# Editing an antibody Fv against a nucleotide modification associated domain-containing protein

Target sequence: MTDIETFETQYPELSAEFKLVQQEMYELFARKQMDYGLSNIALGGDLNNKEDKNFSLTGLSIRLTDKVSRLRNLIKSGKNYVPGEGQEDTFIDIANYGIIGILVGRNKWK

Starting Fv, numbered sequentially along each chain: VH: QVQLVQSGAEVKKPGASVKVSCKASGYNFNLLVINWVRQAPGQGLEWIGWILGEGGITKYNEKFKGRVTMTRDTSISTAYMELSRLRSDDTAVYYCATSTLELIPYFEYWGQGTLVTVSS VL: DIQMTQSPSSLSASVGDRVTITCKASQNINNDLAWFQQKPGKAPKALIYSVKNLQSGVPSRFSGSGSGTDFTLTISSLQPEDFATYYCQQPLKRPLTFGQGTKLEIK

A model of the two together, with the target as the first chain:
């Protein structure tokens, strides 16, 4: 058995829930992408150009920093985590920005 | 929400330089991309360039490269645009514009404009 | 550079009219297009981002459509406060560029 098959066998519910969240993230990404377009990430640059790619990734890192700061503030305030509300949306945004960074690095943001 | 307040009108002679300021409030300045756009009298809008609040990274319209310098002071949430070797055709209203992080690079918020007149 | 061309350059209309302004990009800009309104002596005001999304506080009589190279701003029932100059703008590729403007005047 592969390590993946072993994990899925030992943790069947965790495995299924992880994949379900991945699908939910993709659906949110797809809907938001129709509202924002490619320029939101590319920042008017050609992502085949090293300088423009680095600038795009800088913009992504700033977005991630803002989202992490928001999350820390929500946790510090002592408010309980409520699934489907602002904290979860913040986690989803962070994860999707991570995937977008991978796509930019692979020259697949086009 | 985001407010941009610019410095006052300037009258300059050809060959001089001008430095226009843009003070941002209502948002974390480090997260802003401050654009500079100008409008000559009776004319349309022309993008000059932008500066990122964090790190001060700039991108200039090639038309102005060599004559424009954009800087910022994060301690007072202020961006600056300096245009050198002024000509009469640089007479324009100069605007700063920005957006919240999710709408970069759109121009969601605009300053009130700064009239720069270049005359002999 | 991506050139943005608006039509018409000027337009006369009456209160209550339906008004359409077009914008053509010199190359495909997908859905990366904004619209602005500017009144004399004032800064531009953002109306629409990403072709069809209204900025906060913009009345629903404003709408945008199109994709690729051909885009349209529509005002469904013109109001007195809508007489202004309108600009399209693309943020897809630096330098960021604007259309030359469409002046909407009272008939």
């Amino acid at each position: 058995m592969t390590d993946i098959e072993t994990f899925e066998t030992q943790y069947p519910e965790l495995s299924a829930e992880f994949k379900l969240v991945q699908q939910e993230m993709y659906e949110l990404f797809a809907r938001k992408q129709m509202d924002y377009g490619l320029s939101n990430i590319a920042l008017g640059g050609d992502l085949n150009n090293k300088e423009d790619k680095n600038f795009s990734l800088t913009g992504l890192s700033i977005r991630l920093t803002d989202k992490v700061s928001r999350l820390r503030n929500l946790i510090k305030s002592g408010k309980n985590y409520v699934p489907g509300e602002g904290q979860e949306d913040t986690f989803i945004d962070i994860a999707n920005y991570g995937i977008i960074g991978i796509l930019v690095g692979r020259n697949k943001w086009k | 929400q985001v407010q941009l307040v610019q410095s006052g009108a300037e009258v300059k002679k050809p060959g001089a330089s001008v430095k226009v300021s843009c003070k941002a409030s209502g948002y974390n300045f480090n997260l802003l991309v401050i654009n500079w756009v100008r409008q000559a009298p009776g004319q349309g809008l022309e993008w000059i360039g932008w500066i990122l609040g964090e790190g001060g990274i700039t991108k200039y319209n090639e038309k102005f490269k060599g004559r424009v310098t954009m800087t910022r002071d994060t301690s007072i949430s202020t961006a600056y645009m300096e245009l050198s070797r002024l000509r009469s055709d640089d007479t324009a209203v100069y605007y700063c514009a920005t957006s919240t992080l999710e709408l970069i690079p759109y121009f969601e918020y605009w300053g009130q404009g700064t009239l720069v007149t270049v005359s002999s | 550079d991506i050139q943005m061309t608006q039509s018409p350059s000027s337009l006369s209309a009456s209160v209550g009219d339906r008004v359409t302004i077009t914008c053509k990009a010199s190359q495909n800009i997908n859905n990366d297009l904004a619209w602005f309104q500017q009144k004399p002596g004032k800064a531009p005001k953002a109306l629409i981002y990403s072709v069809k999304n209204l900025q906060s506080g913009v009345p629903s009589r404003f709408s945008g459509s199109g994709s690729g190279t051909d885009f349209t701003l529509t005002i469904s029932s013109l109001q007195p406060e809508d007489f202004a100059t309108y600009y399209c703008q693309q943020p897809l590729k630096r330098p960021l560029t604007f259309g030359q403007g469409t002046k909407l005047e009272i008939k």

All structures and outcomes here come from comparing computed models, not from measurements.

## Design 1

Following heavy L103I and light D32G, the target is predicted to be bound worse than by the starting Fv, which remains the incumbent. Heavy L103 rests against target Y36, while light D32 hydrogen-bonds to target S39. Glycine has no side chain to make those bonds, a plausible cost, but the edited complex cannot be modelled reliably.

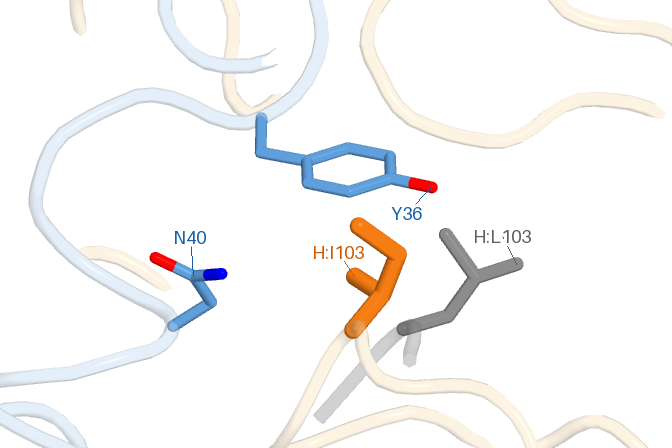
Heavy L103I beside target Y36 and N40, with the old side chain gray, the new one orange and target residues blue. Throughout, dashed lines are the polar contacts of just the one model drawn; a bond that most other predictions lack is treated as absent in the text.

## Design 2

Heavy T100S leaves predicted binding about unchanged, so the incumbent stays. Although this position lies in CDR-H3, neither side chain holds steadily to the target, which probably explains why losing a methyl group matters little.

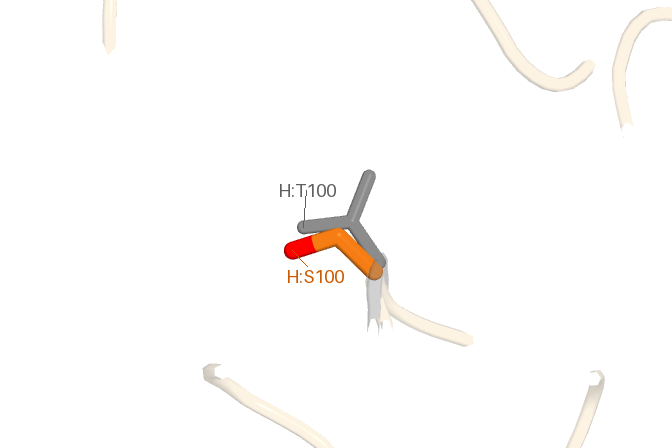
Heavy T100S, with no target residue near enough to draw.

## Design 3

Light N31S, Y49P and R94F make the Fv a weaker predicted binder and are dropped. Light N31 and Y49 only graze the target, but light R94 forms a salt bridge with target D52 and hydrogen-bonds to the backbone of target L43 and G44. The new complex is uncertain. Phenylalanine cannot replace arginine's charge, and proline may also distort the framework.

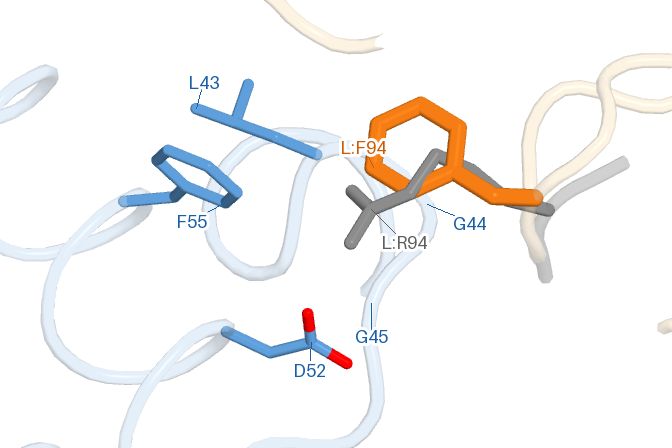
Light R94F with target L43, G44, G45, D52 and F55.

## Design 4

With light N53G, L92D and R94L, the target is expected to be bound worse than by the incumbent, which stays. The edits remove the light N53 side chain, which hydrogen-bonds to the backbone of target D35, and again take away the partner of target D52. Light L92 makes only glancing contact. No dependable structure emerges, so lost polar bonds are just one possible cause.

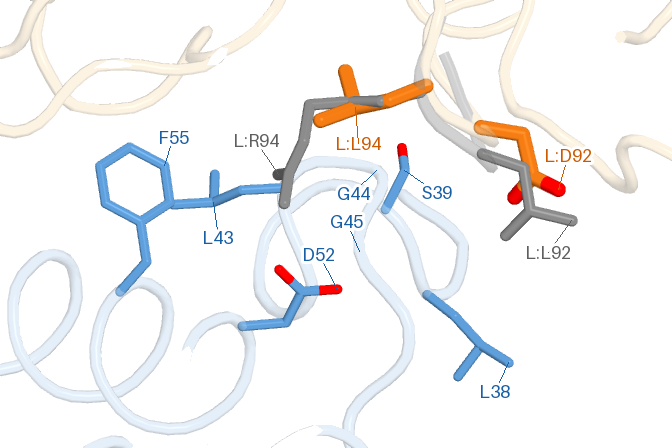
Light R94L and L92D with target L38, S39, L43, G44, G45, D52 and F55.

## Design 5

Heavy L52G and Y106G greatly weaken predicted binding and are discarded. Heavy L52 lies against target I62, whereas heavy Y106 merely brushes target Y36 and S39. Trading large side chains for glycine may leave cavities and loosen both loops, though the model is too uncertain to show this.

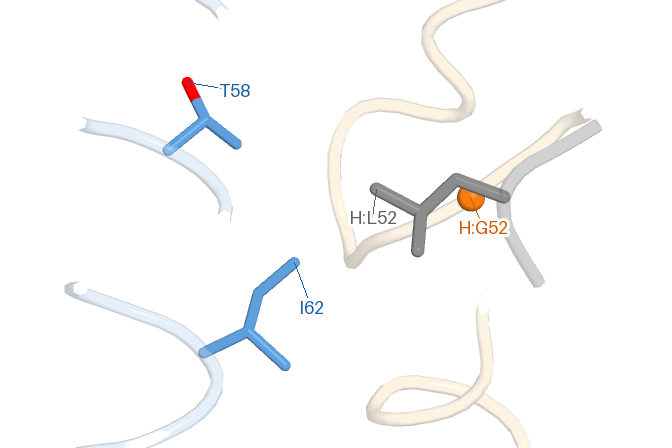
Heavy L52G near target T58 and I62.

## Design 6

Heavy I104P and P105N with light K93Y yield a weaker predicted binder, and the incumbent stands. The backbone of heavy I104 hydrogen-bonds to target N40, and its side chain meets target L43. Heavy P105 sits against target S39, and light K93 skims target G44. Moving the proline could reshape CDR-H3, but the new arrangement is unresolved.

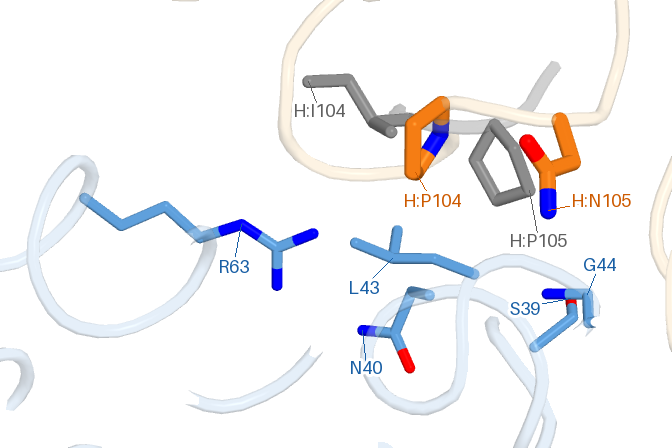
Heavy I104P and P105N with target S39, N40, L43, G44 and R63.

## Design 7

After heavy W50Y and L101F, the target is predicted to be bound about as well as by the incumbent, which is retained. Heavy Y50 keeps tryptophan's contacts with target L43 and F55 and adds a hydrogen bond to the backbone of target L43. Heavy F101 loses leucine's hold on target R63 and D66, and contacts with target I62, S39 and D35 are lost elsewhere. The contacts alone do not explain the even result.

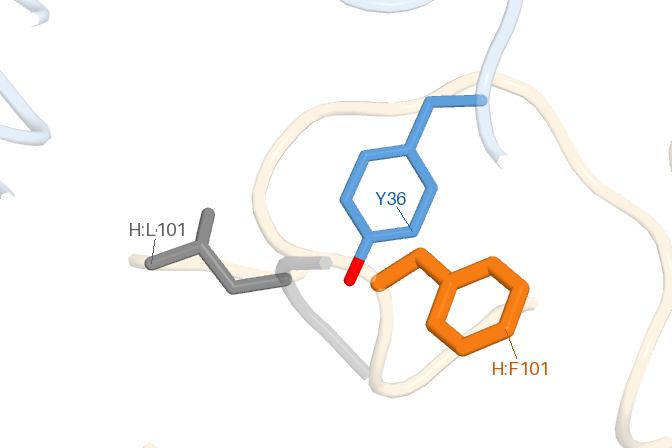
Heavy L101F with target Y36, the old binder laid onto the new pose.

## Design 8

Heavy L101D and P105S with light R94T weaken modelled binding and are not kept. Aspartate replaces a leucine lying against target R63 and D66, and might be repelled by the latter. Serine removes the proline ring beside target S39, and threonine cannot form the salt bridge to target D52. Any of these could contribute, and there is no trustworthy structure to consult.

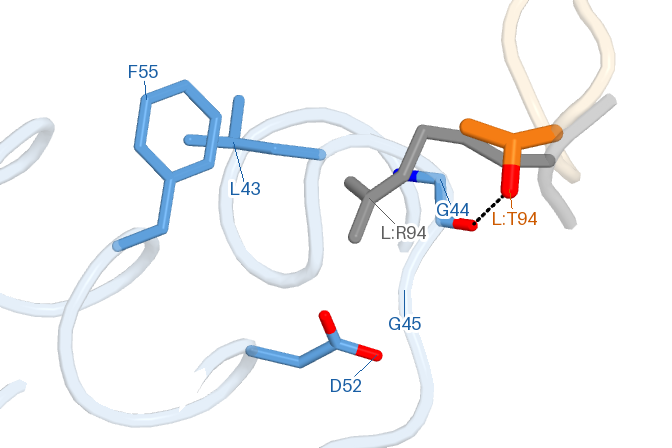
Light R94T with target L43, G44, G45, D52 and F55.

## Design 9

Heavy L52W, L103K and P105Y leave the Fv a roughly equal binder in the prediction, so the incumbent holds. Heavy W52 reaches beyond target I62 to target L43, F55 and G59. However, heavy K103 scarcely reaches target Y36, heavy Y105 has no steady contact, and light K52 loses its salt bridge to target D35. Gains and losses may cancel.

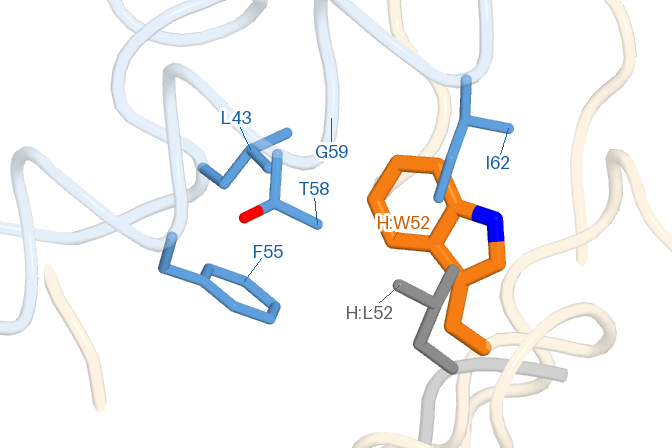
Heavy L52W with target L43, F55, T58, G59 and I62.

## Design 10

Following heavy L31F and light L96F, the target is predicted to be bound better, and this design becomes the incumbent. Heavy F31 keeps leucine's contacts with target I62 and D66 and adds target T65. Light F96 reaches target G44, where leucine had no steady contact.

Light K52 loses its salt bridge to target D35, light N53 its hydrogen bond there, and light P91 its packing against target S39. The larger rings seem to outweigh these losses, though their shares cannot be separated.

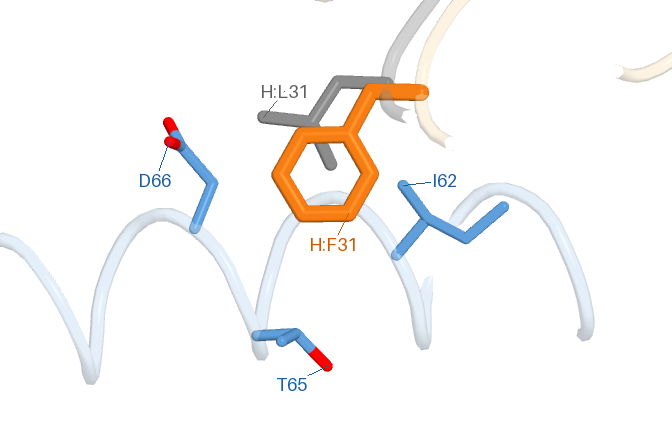
Heavy L31F with target I62, T65 and D66.

## Design 11

Heavy L101R leaves computed binding essentially unchanged and is not adopted. Leucine lies against target I62, R63 and D66, with a backbone hydrogen bond to target R63, which arginine only brushes. Heavy P105 also loses contact with target S39. New hydrogen bonds from heavy Y27 to target D66 and from heavy E102 to target Y97 may compensate.

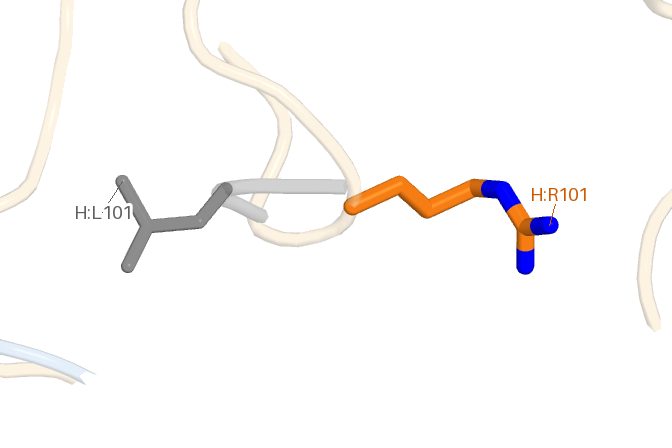
Heavy L101R, the old binder laid onto the new pose, with no target residue near enough to draw.

## Design 12

Heavy P105L and E108R with light D32N make a stronger predicted binder, the new incumbent. Heavy L105 keeps proline's contact with target S39 and extends to the hydrophobic target L43. Heavy position 108 has no steady contact before or after, and light N32 gives up aspartate's hydrogen bond to target S39.

Elsewhere, the backbone of light P91 now bonds to target S39, heavy Y27 bonds to target D66, and light S50 settles against target D35. Added hydrophobic contact is a reasonable explanation, but no edit is tested alone.

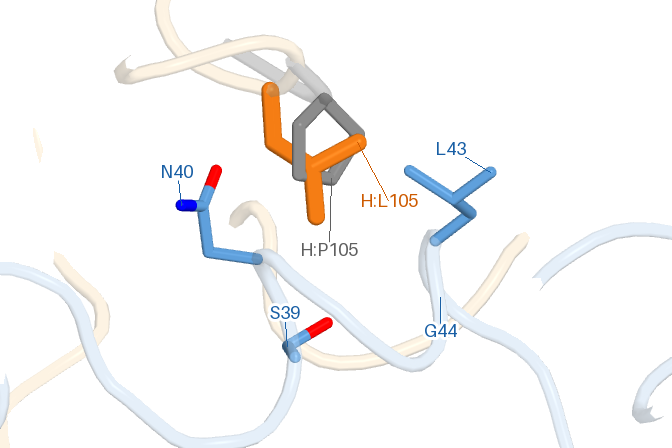
Heavy P105L with target S39, N40, L43 and G44.

## Design 13

With heavy F31L and S99E, the target is expected to be bound worse than by the incumbent, which stays. Returning to leucine forfeits target T65, while heavy position 99 has no steady contact either way. Heavy L101 also parts from target D66, and light N32 replaces light L92 in bonding to target S39. This fits a benefit from heavy F31, although the new charge at heavy 99 could also be responsible.

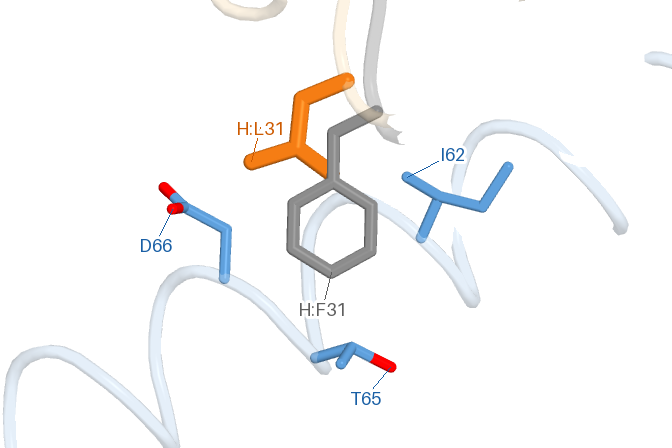
Heavy F31L with target I62, T65 and D66.

## Design 14

Heavy V33F greatly strengthens predicted binding and is carried forward. Valine makes no steady contact, whereas phenylalanine reaches target L43 and F55, which heavy W50 also touches. As the only edit, it earns the credit. The ring probably fills a gap over this hydrophobic patch and shields it from water.

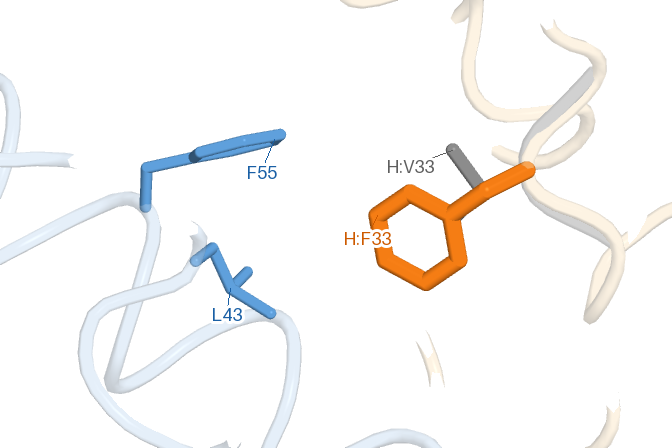
Heavy V33F with target L43 and F55.

## Design 15

Light S50E leaves the Fv a weaker predicted binder, so the incumbent remains. Serine hydrogen-bonds to the backbone of target D35. Glutamate instead bonds to the backbone of target Y36 and lies against both residues. Heavy L105 gains contact with target N40, and light N32 again replaces light L92 in bonding to target S39. Placing a negative charge beside target D35 may cost more than the added contacts return.

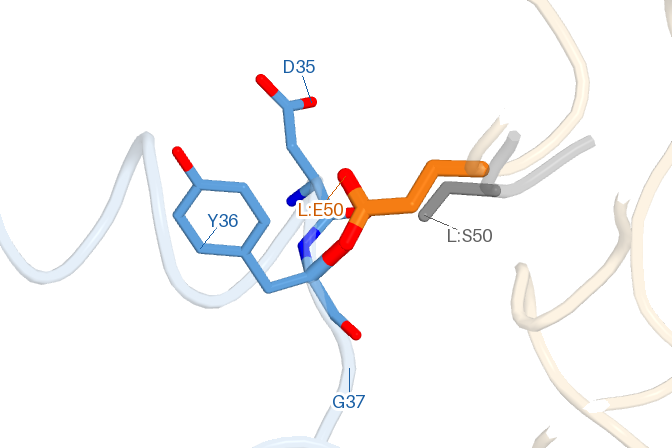
Light S50E with target D35, Y36 and G37.

## What this target wants from a binder

The best overall is design 14, predicted to bind far better than the start. It carries heavy L31F, V33F, P105L and E108R, with light D32N and L96F.

Final sequence: VH: QVQLVQSGAEVKKPGASVKVSCKASGYNFNFLFINWVRQAPGQGLEWIGWILGEGGITKYNEKFKGRVTMTRDTSISTAYMELSRLRSDDTAVYYCATSTLELILYFRYWGQGTLVTVSS VL: DIQMTQSPSSLSASVGDRVTITCKASQNINNNLAWFQQKPGKAPKALIYSVKNLQSGVPSRFSGSGSGTDFTLTISSLQPEDFATYYCQQPLKRPFTFGQGTKLEIK

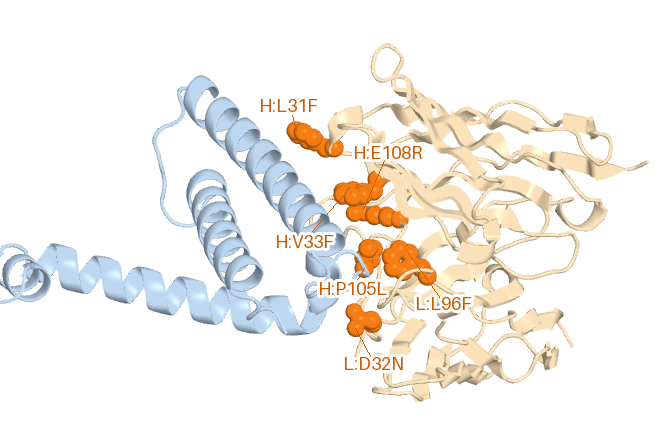
The whole final complex, with the target pale blue, the binder pale orange and side chains that differ from the start as orange spheres.

The predictions favor aromatic and aliphatic side chains over target L43, F55 and I62. Heavy F33 has the clearest support, and it shares this surface with heavy W50, L52, I57, I104 and L105. Heavy F31 extends the cover to target T65, and light F96 to target G44, although these two and heavy L105 are supported only by combined edits. Heavy L101 appears more forgiving, since arginine there is about neutral.

The favored design also retains polar anchors. Positive side chains at light R94 and heavy K59 pair with target D52, and heavy K59 also with target E51. The acidic heavy E102 pairs with target K67, the CDR-H3 backbone bonds to target N40, and the small, neutral light S50 suits target D35.

The predictions argue against glutamate at light 50. Less directly, because those edits come in groups, they discourage replacing light R94, putting glycine at contact positions, and introducing proline at heavy 104 or light 49. Overall, they favor enlarging hydrophobic side chains that fall short of the target while keeping these anchors in place.